We start with a nanobody of 121 residues that has no settled place on its target, an archaeal proteasome assembly chaperone 3: the modelling cannot say with confidence how the two fit together. Every structure and outcome here is computed, and none has been measured in an experiment.

The target: MISRIGYTKKTVTVNHRDFLVQIVPYDNGNFISISEGKERIGTLVVSISSGGRVSTAAVIPSKSDTLFLKMVSERVASTINGICIFSLNIEKDLDLDSMKVLMNELMEIIKQ

The starting nanobody: QVQLQESGGGLVQPGGSLRLSCAASGFTDDFYAMSWVRQAPGEGREWVSSIFIQTDSTYYADSVKGRFTIARDNVKNTLYLLMDSLKSDDTAVYYCARMDFSEDDFLVDYWGQGTQVTVSS

The two are predicted to dock like this:
């Protein structure tokens, strides 16, 4: 039996929007996906934390500025002192309530 | 304790410009952003723009991109929002906020009192 310990697939509903949150853990990082509607790879960044320094690269850019994507990717990388790969596919910008709920859900899962 | 005080709001015609200021005190960190957030009557709070303190990287909501500019003066601990080409949709109370994303705290941990921006002909 192959076990993917810590793999998470969870729907989070905020302000009448449904977000599918998926987290795949690795020894040195996490791959995080948040998608709305279809499960698609969206805007993609990679953050790396080493020695208290965090570097972020945009791999699949977006026309929209995505503050949430950078905040999540860097916070997760910093928290685990490793790599965060984060894909965000949403239909419209997040309001602050949605950012807060999603961030809190992600961090609760990561800290398990 | 961190204190945030906004100023610079007012009444302006469509197409006009305003500069908002936020006087801030008491912090230097690696993993936070200073942000502008607005709230129109009967609406939720809408993120407008952020600047990351560590890198000075700036980010904008689609609704304001190309019209608004966020800037910061490290010496005066002052955050600015330069608003150009204002539209009636920009009418709101504008708040300065600190977003903390390096700890297990809330996403926004400090708010100002707000300054009213009204765009009407």
């Amino acid at each position: 039996m192959i076990s993917r310990i810590g793999y998470t697939k969870k729907t989070v509903t905020v302000n009448h929007r449904d977000f599918l949150v998926q987290i795949v853990p690795y020894d040195n990082g996490n791959f995080i996906s948040i998608s709305e509607g279809k499960e698609r790879i969206g805007t993609l960044v990679v953050s790396i934390s080493s020695g208290g320094r965090v570097s972020t690269a945009a791999v699949i850019p977006s026309k929209s500025d995505t503050l949430f994507l950078k905040m999540v990717s860097e916070r997760v990388a910093s928290t685990i002192n490793g790599i965060c790969i984060f894909s965000l596919n949403i239909e419209k910008d997040l309001d602050l309530d949605s950012m807060k709920v999603l961030m809190n859900e992600l961090m609760e899962i990561i800290k398990q | 304790q961190v204190q945030l005080q906004e100023s610079g709001g007012g009444l302006v015609q469509p197409g006009g410009s305003l500069r908002l200021s936020c006087a801030a005190s008491g912090f230097t960190d690696d993993f936070y952003a200073m942000s502008w957030v607005r709230q129109a009557p009967g609406e939720g709070r809408e993120w407008v723009s952020s600047i990351f303190i560590q890198t000075d990287s700036t980010y904008y909501a689609d609704s304001v991109k190309g019209r608004f500019t966020i800037a910061r003066d490290n010496v005066k601990n002052t955050l600015y929002l330069l608003m150009d080409s204002l539209k009636s949709d920009d009418t709101a109370v504008y708040y300065c906020a600190r977003m903390d994303f390096s700890e297990d705290d809330f996403l926004v941990d400090y708010w100002g009192q707000g300054t009213q921006v009204t765009v009407s002909s």

Residues are numbered sequentially along each chain, without an antibody numbering scheme. Each mutant is made from the best design so far, which we call the parent, and is compared with it.

## Position 109

We begin in CDR3, the binder's third hypervariable loop, with aspartate 109 to isoleucine. Without a reliable starting pose, we cannot say what the aspartate touches. If this mutation were made, binding would probably be greatly improved.

The nanobody now finds a definite position, with Ile109 against the target's Leu96 and Lys100. A hydrocarbon side chain presumably suits the leucine and the lysine's long stem better than a carboxylate that must shed water. This mutant becomes the parent.

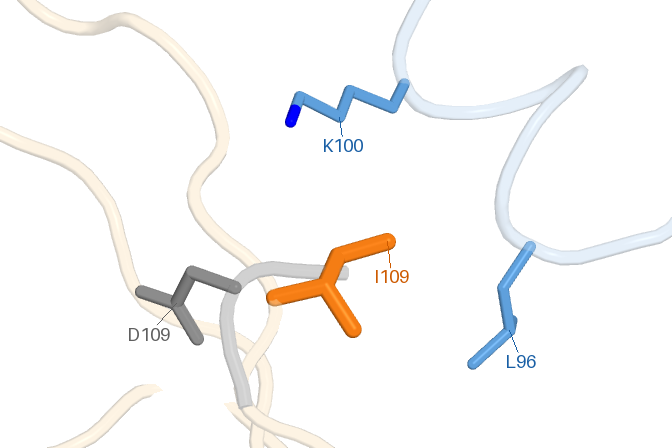
Aspartate 109 to isoleucine, with the old binder laid onto the new pose: old side chain gray, new one orange, and target Leu96 and Lys100 blue. In every panel, a dashed line is a polar contact in that particular model; some don't hold up in repeat predictions, and the text doesn't count them.

## Position 101

Now take phenylalanine 101 to serine, also in CDR3. The ring lies against the target's Met71, Arg75 and Met103. The predicted consequence for complex formation is a large loss.

The binder can no longer be placed reliably. Flexible methionines mould well around an aromatic ring, and a small, polar serine probably cannot fill that space. We keep Phe101.

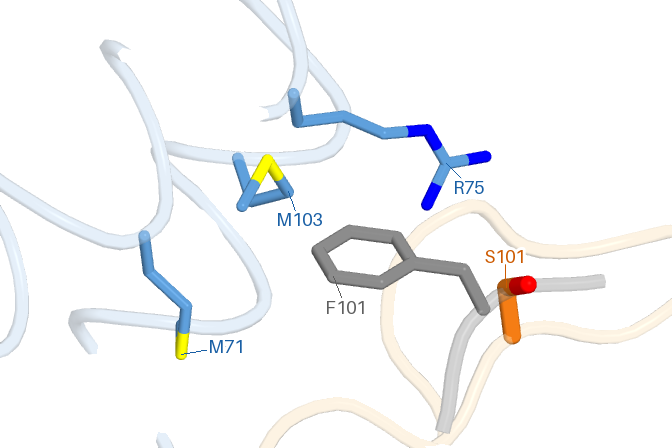
Phenylalanine 101 to serine, beside target Met71, Arg75 and Met103.

## Positions 104 and 107

This CDR3 mutant combines aspartate 104 to serine with leucine 107 to glycine. Asp104 makes a backbone hydrogen bond to target Lys111, while Leu107 makes one to target Asn104 and rests on target Met71 and Lys100. Introducing both mutations is predicted to lower binding sharply.

No dependable pose remains. Glycine removes a hydrophobic side chain and loosens the backbone, but this pair alone cannot tell us which mutation is responsible. Neither is kept.

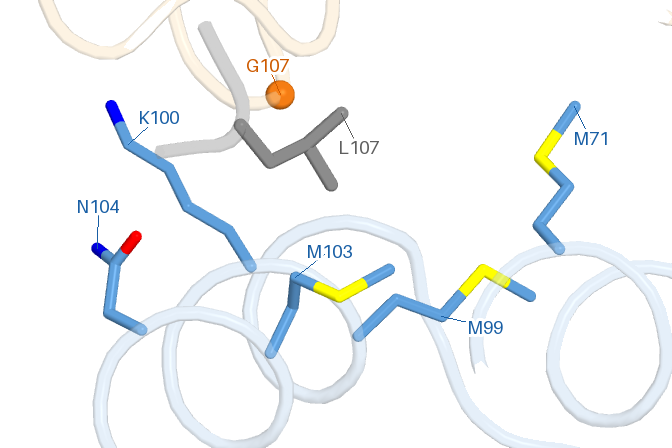
Leucine 107 to glycine, with target Met71, Met99, Lys100, Met103 and Asn104.

## Position 99

Next is the binder's methionine 99 to phenylalanine, at the start of CDR3, where the methionine touches target Leu96. If we made this change, binding would probably be badly compromised.

The ring meets target Leu67 and Met71 instead, and the binder's Ser50, Asp104 and Asp105 lose their respective contacts with target Leu67, Lys111 and Met107. The rigid bulk seems to unsettle the wider interface, so the methionine stays.

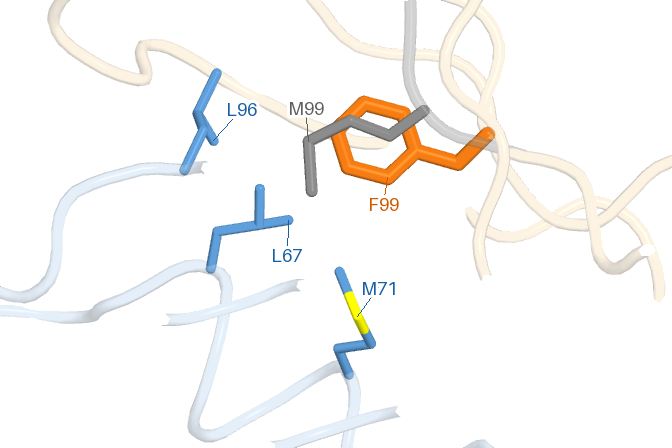
Binder methionine 99 to phenylalanine, near target Leu67, Met71 and Leu96.

## Position 101 again

Consider phenylalanine 101 to glutamine, which puts a flexible amide where the ring meets target Met71, Arg75 and Met103. For the complex, the computed result is a large loss.

Again the pose becomes uncertain. Glutamine reaches farther than serine, which suggests that length cannot replace a broad nonpolar face. The parent stands.

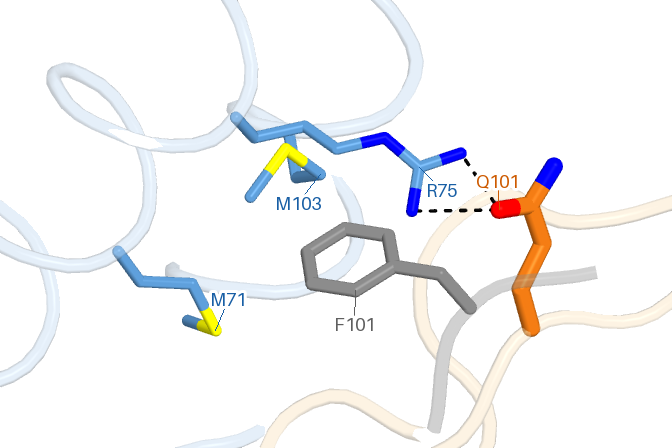
Phenylalanine 101 to glutamine, with target Met71, Arg75 and Met103.

## Position 104

Here is aspartate 104 to serine by itself, at the backbone hydrogen bond to target Lys111. Introducing it is expected to leave binding about the same.

Serine preserves that bond, although binder Asp62 loses touch with target Ser64. The acidic side chain looks dispensable, which points to the glycine at 107 as the likely trouble in the earlier pair. We do not carry the serine forward.

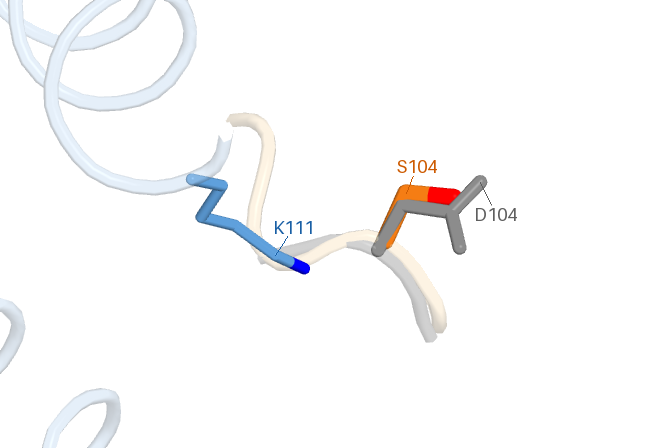
Aspartate 104 to serine, beside target Lys111.

## Position 106

Phenylalanine 106 to tyrosine adds a hydroxyl to a CDR3 ring that rests on target Asn104, Met107 and Glu108. If this mutation were made, binding would probably improve.

The ring still covers target Asn104 and Met107, and the residue now hydrogen-bonds to target Glu108, while binder Asp62 loses its packing against target Ser64. Giving the glutamate a polar partner without surrendering the ring may explain the gain. This is our new parent.

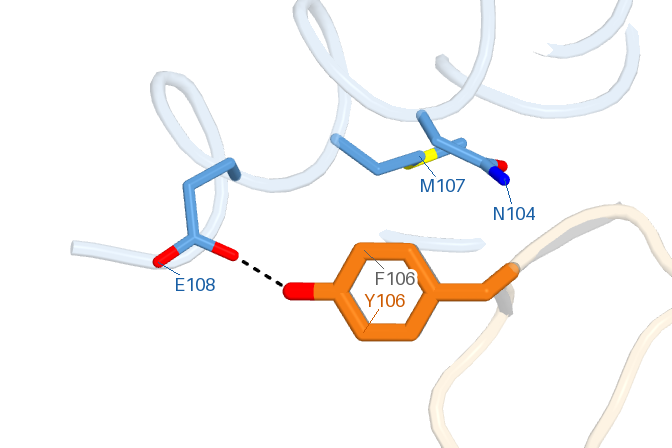
Phenylalanine 106 to tyrosine, with target Asn104, Met107 and Glu108.

## A charge at position 101

Phenylalanine 101 to glutamate places an acid where the ring contacts target Met71, Arg75 and Met103. The modelled effect on complex formation is a large loss.

Glu101 does form a salt bridge with target Arg75, but binder Asp105 loses its own bridge to that arginine, and hydrogen bonds to target Ser64 and Lys111 disappear. A charge pair apparently cannot repay the lost packing on the methionines. Phe101 stays.

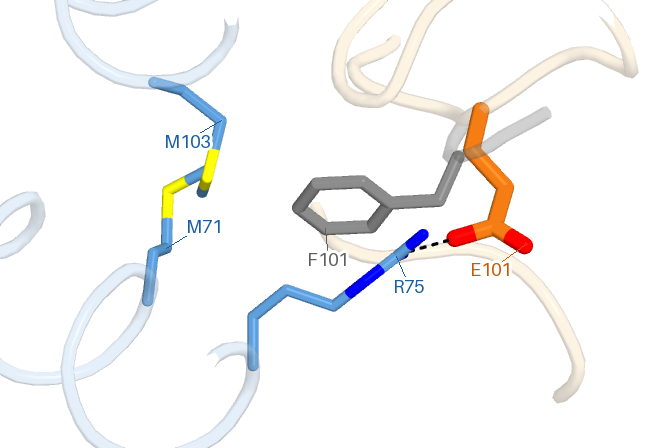
Phenylalanine 101 to glutamate, near target Met71, Arg75 and Met103.

## Position 102

Next door in CDR3 we try serine 102 to glutamine. The serine only grazes target Arg75. Introducing glutamine is predicted to leave binding essentially intact.

The longer side chain finds no lasting partner, so this position probably contributes little to the interface. The parent is unchanged.

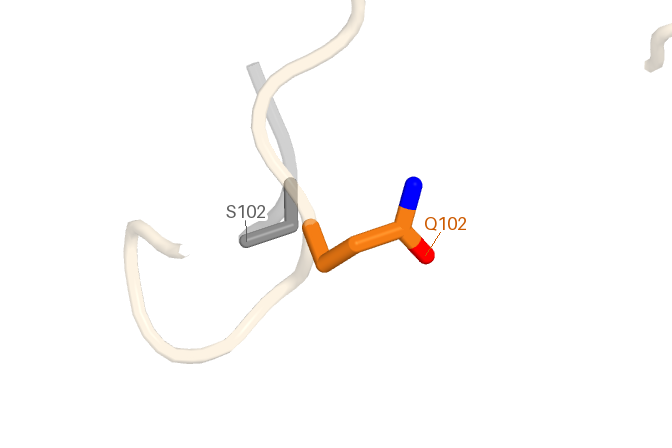
Serine 102 to glutamine, with no target residue close enough to be drawn.

## Position 105

Aspartate 105 to serine removes a CDR3 charge that forms salt bridges with target Arg75 and Lys111; the aspartate also touches target Thr79 and Met107. If we made the swap, binding would probably be little affected.

Serine hydrogen-bonds to target Arg75 and Thr79 and stays against Met107. Those bonds may make up for the salt bridges, which are often worth little near water. We stay with aspartate.

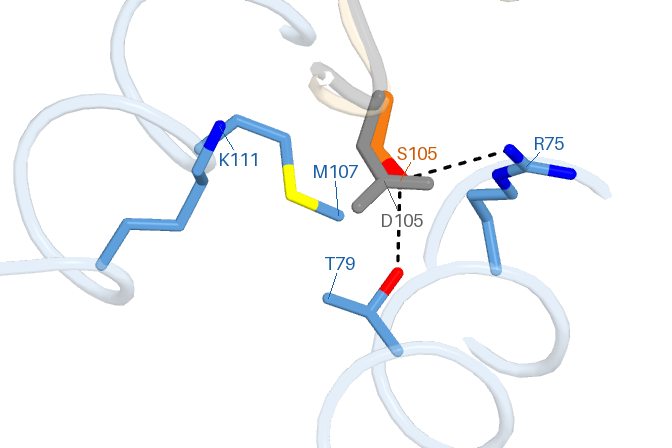
Aspartate 105 to serine, among target Arg75, Thr79, Met107 and Lys111.

## Position 32

We move to CDR1 for tyrosine 32 to isoleucine. The tyrosine leans on target Met71. The predicted consequence for the complex is a loss.

Isoleucine still reaches that methionine, but binder Phe101 loses contact with it, and binder Tyr59 comes away from target Lys70. Perhaps the branched side chain disturbs how its neighbours sit. We keep the tyrosine.

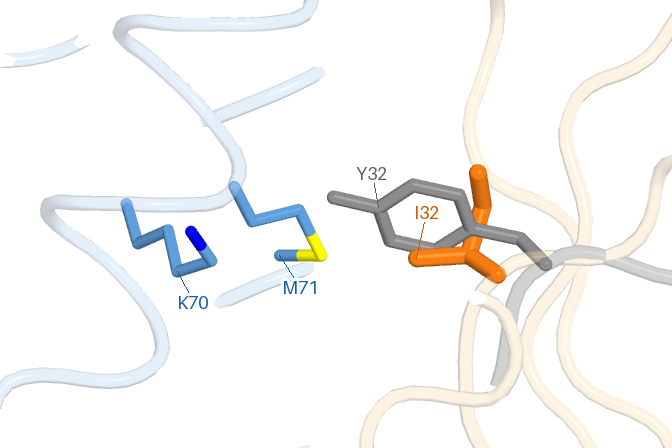
Tyrosine 32 to isoleucine, beside target Lys70 and Met71.

## Position 32 again

Tyrosine 32 to alanine cuts the side chain that meets target Met71 back to a methyl group. Introducing it is expected to leave binding much as it is.

Ala32 has no persistent contact. Binder Ala33 picks up target Leu67, while the binder's Tyr59, Tyr60 and Asp62 lose contacts with target Lys70, Asp65 and Ser64. The ring seems optional, so isoleucine's cost more likely comes from its own shape. The parent stands.

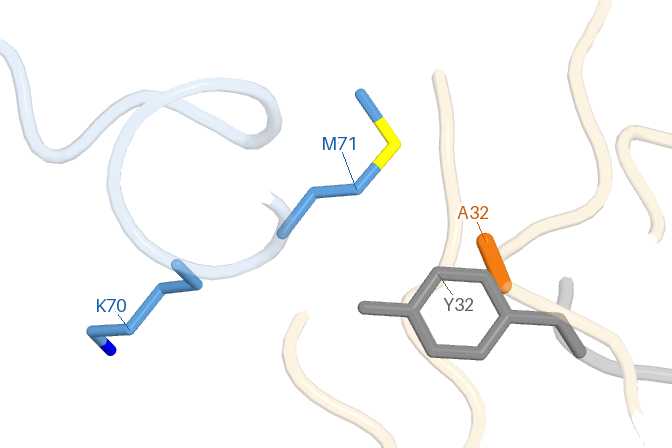
Tyrosine 32 to alanine, beside target Lys70 and Met71.

## Positions 106 and 109

Now we pair tyrosine 106 to aspartate with isoleucine 109 to tryptophan. The tyrosine lies on target Asn104 and Met107 and hydrogen-bonds to Glu108; the isoleucine sits against target Leu96 and Lys100. If both mutations were made, binding would probably be severely compromised.

The binder loses its defined placement. Aspartate might repel target Glu108, and tryptophan might be too large, but we cannot separate their effects. Both are discarded.

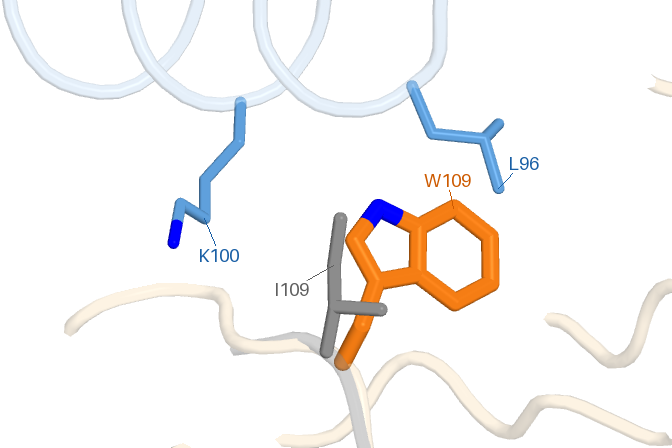
Isoleucine 109 to tryptophan, with target Leu96 and Lys100.

## Positions 31 and 57

This mutant carries phenylalanine 31 to aspartate in CDR1 and serine 57 to aspartate in CDR2. Neither original residue touches the target consistently. The computed effect on complex formation is a gain.

Asp57 forms a salt bridge with target Lys70, while Asp31 has no steady partner. The bridge is the plausible explanation, though neither mutation is tested alone. Both go into the new parent.

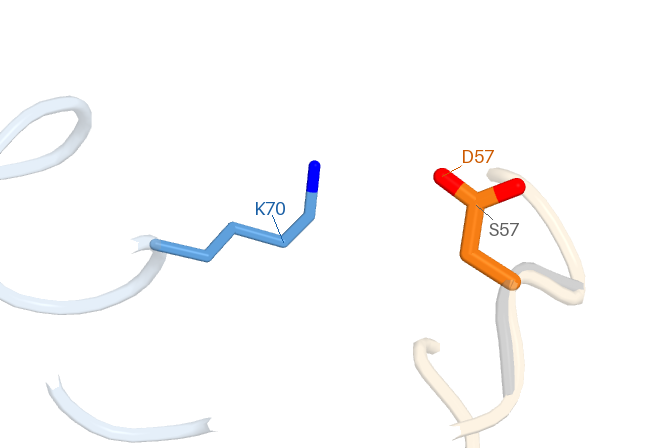
Serine 57 to aspartate, beside target Lys70.

## Position 50

Serine 50 to methionine enlarges a CDR2 residue that touches target Leu67. Introducing it is predicted to lower binding.

Methionine keeps that contact, and binder Phe52 gains one with target Met71. However, the binder's Tyr59, Asp62 and Lys65 let go of Thr66, Ser64 and Asp65, respectively, in a target loop. The extra volume may lever the binder away from that loop. Ser50 stays.

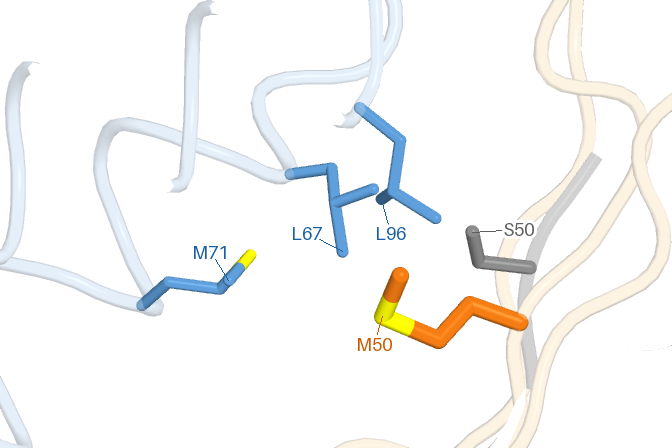
Serine 50 to methionine, near target Leu67, Met71 and Leu96.

## Position 32 beside Asp31

We repeat tyrosine 32 to alanine in the parent that now carries Asp31 and Asp57. The tyrosine still rests on target Met71. If it were replaced here, binding would probably be about the same.

That contact goes, but binder Asp31 forms a salt bridge with target Arg75, and binder Trp47 and Asp105 reach target Asp93 and Thr79. These adjustments may offset the missing ring. We retain the parent.

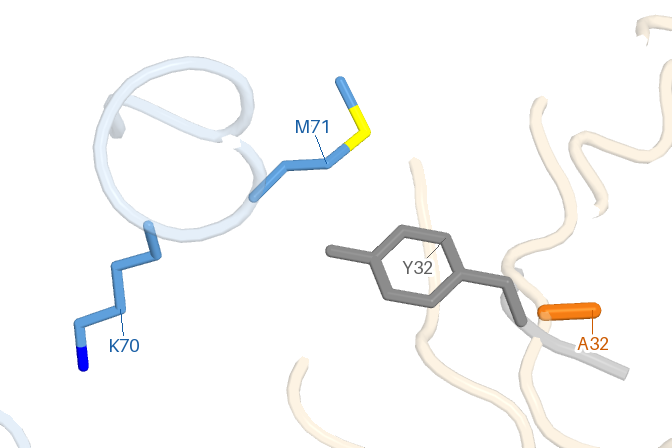
Tyrosine 32 to alanine, with target Lys70 and Met71.

## Positions 59 and 107

Take tyrosine 59 to tryptophan together with leucine 107 to aspartate. Tyr59, in CDR2, spans target Asp65, Thr66, Leu67 and Lys70. Leu107 contacts target Met71 and Lys100, with a backbone hydrogen bond to Asn104. The predicted result for the complex is a large loss.

No convincing pose emerges. A charge in the leucine's nonpolar seat could be costly, as could a larger ring at 59, and the blame cannot be divided. Neither is kept.

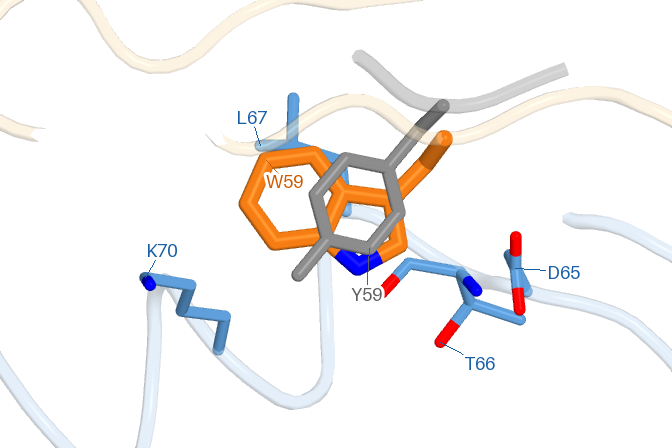
Tyrosine 59 to tryptophan, with target Asp65, Thr66, Leu67 and Lys70.

## Position 107

Leucine 107 to valine shortens the side chain lying against target Met71 and Lys100. Introducing it is expected to weaken binding.

Valine keeps target Lys100 and the backbone bond to target Asn104, but touches Met103 in place of Met71. Binder Ser35 gains target Leu96, while binder Trp47 loses target Leu67. Reach and shape appear to matter here as well as hydrophobicity, and leucine stays.

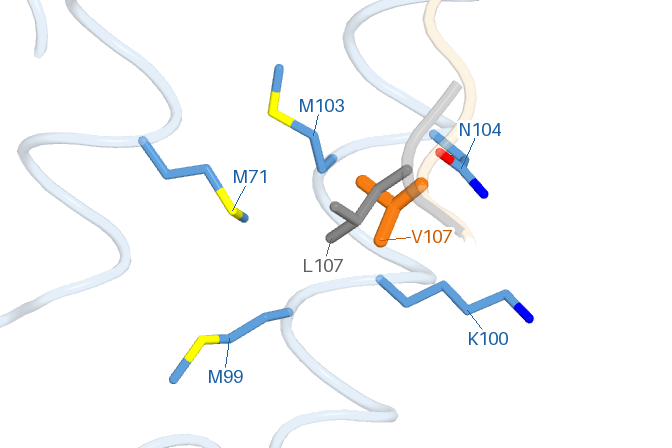
Leucine 107 to valine, among target Met71, Met99, Lys100, Met103 and Asn104.

## Position 104 again

Aspartate 104 to glutamate lengthens the residue that makes a backbone hydrogen bond to target Lys111. If this mutation were made, binding would probably be largely untouched.

The bond survives, as it does with serine, consistent with an interaction that depends little on the side chain. We keep the parent.

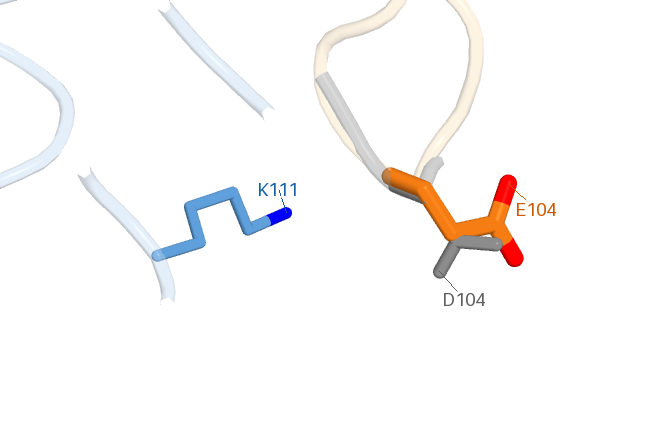
Aspartate 104 to glutamate, beside target Lys111.

## What this target wants

The best design overall is the mutant that introduces Asp31 and Asp57, and it also carries Tyr106 and Ile109. It has a confidently modelled interface and is predicted to bind far better than the start.

Its sequence: QVQLQESGGGLVQPGGSLRLSCAASGFTDDDYAMSWVRQAPGEGREWVSSIFIQTDDTYYADSVKGRFTIARDNVKNTLYLLMDSLKSDDTAVYYCARMDFSEDDYLVIYWGQGTQVTVSS

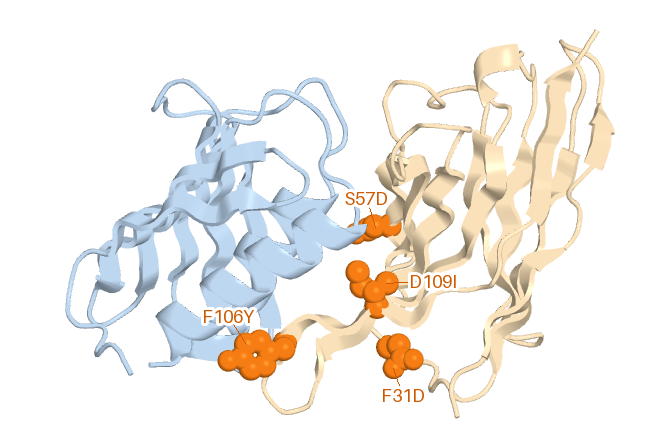
The whole final complex, with the target pale blue, the binder pale orange and the side chains that differ from the start as orange spheres.

The predictions favor a CDR3 that lays nonpolar side chains across the target's helices. That means phenylalanine at 101 against target Met71, Arg75 and Met103, leucine at 107 reaching target Met71 and Lys100, and isoleucine at 109 on target Leu96 and Lys100. The binder's flexible Met99 and its framework residues Val37 and Trp111 also gather around that Leu96. Tyrosine is preferred at 106, over target Asn104 and Met107, although its hydrogen bond to target Glu108 does not appear in the final model.

Around target Leu67, the favored arrangement is a small Ser50 among the binder's aromatic Trp47, Phe52 and Tyr59. Polar contacts complete the site: binder Asp57, favored together with Asp31, pairs with target Lys70, and binder Tyr60, Asp62 and Lys65 hold the target loop at Ser64 and Asp65.

Binder positions 102, 104 and 105 tolerate the polar replacements tried, and 32 accepts alanine but not isoleucine. The predictions argue against polar residues at 101, even one that makes a salt bridge, against shorter side chains at 107, and against added bulk at 50 or 99. They favor preserving the close hydrophobic fit and adding polar partners around it.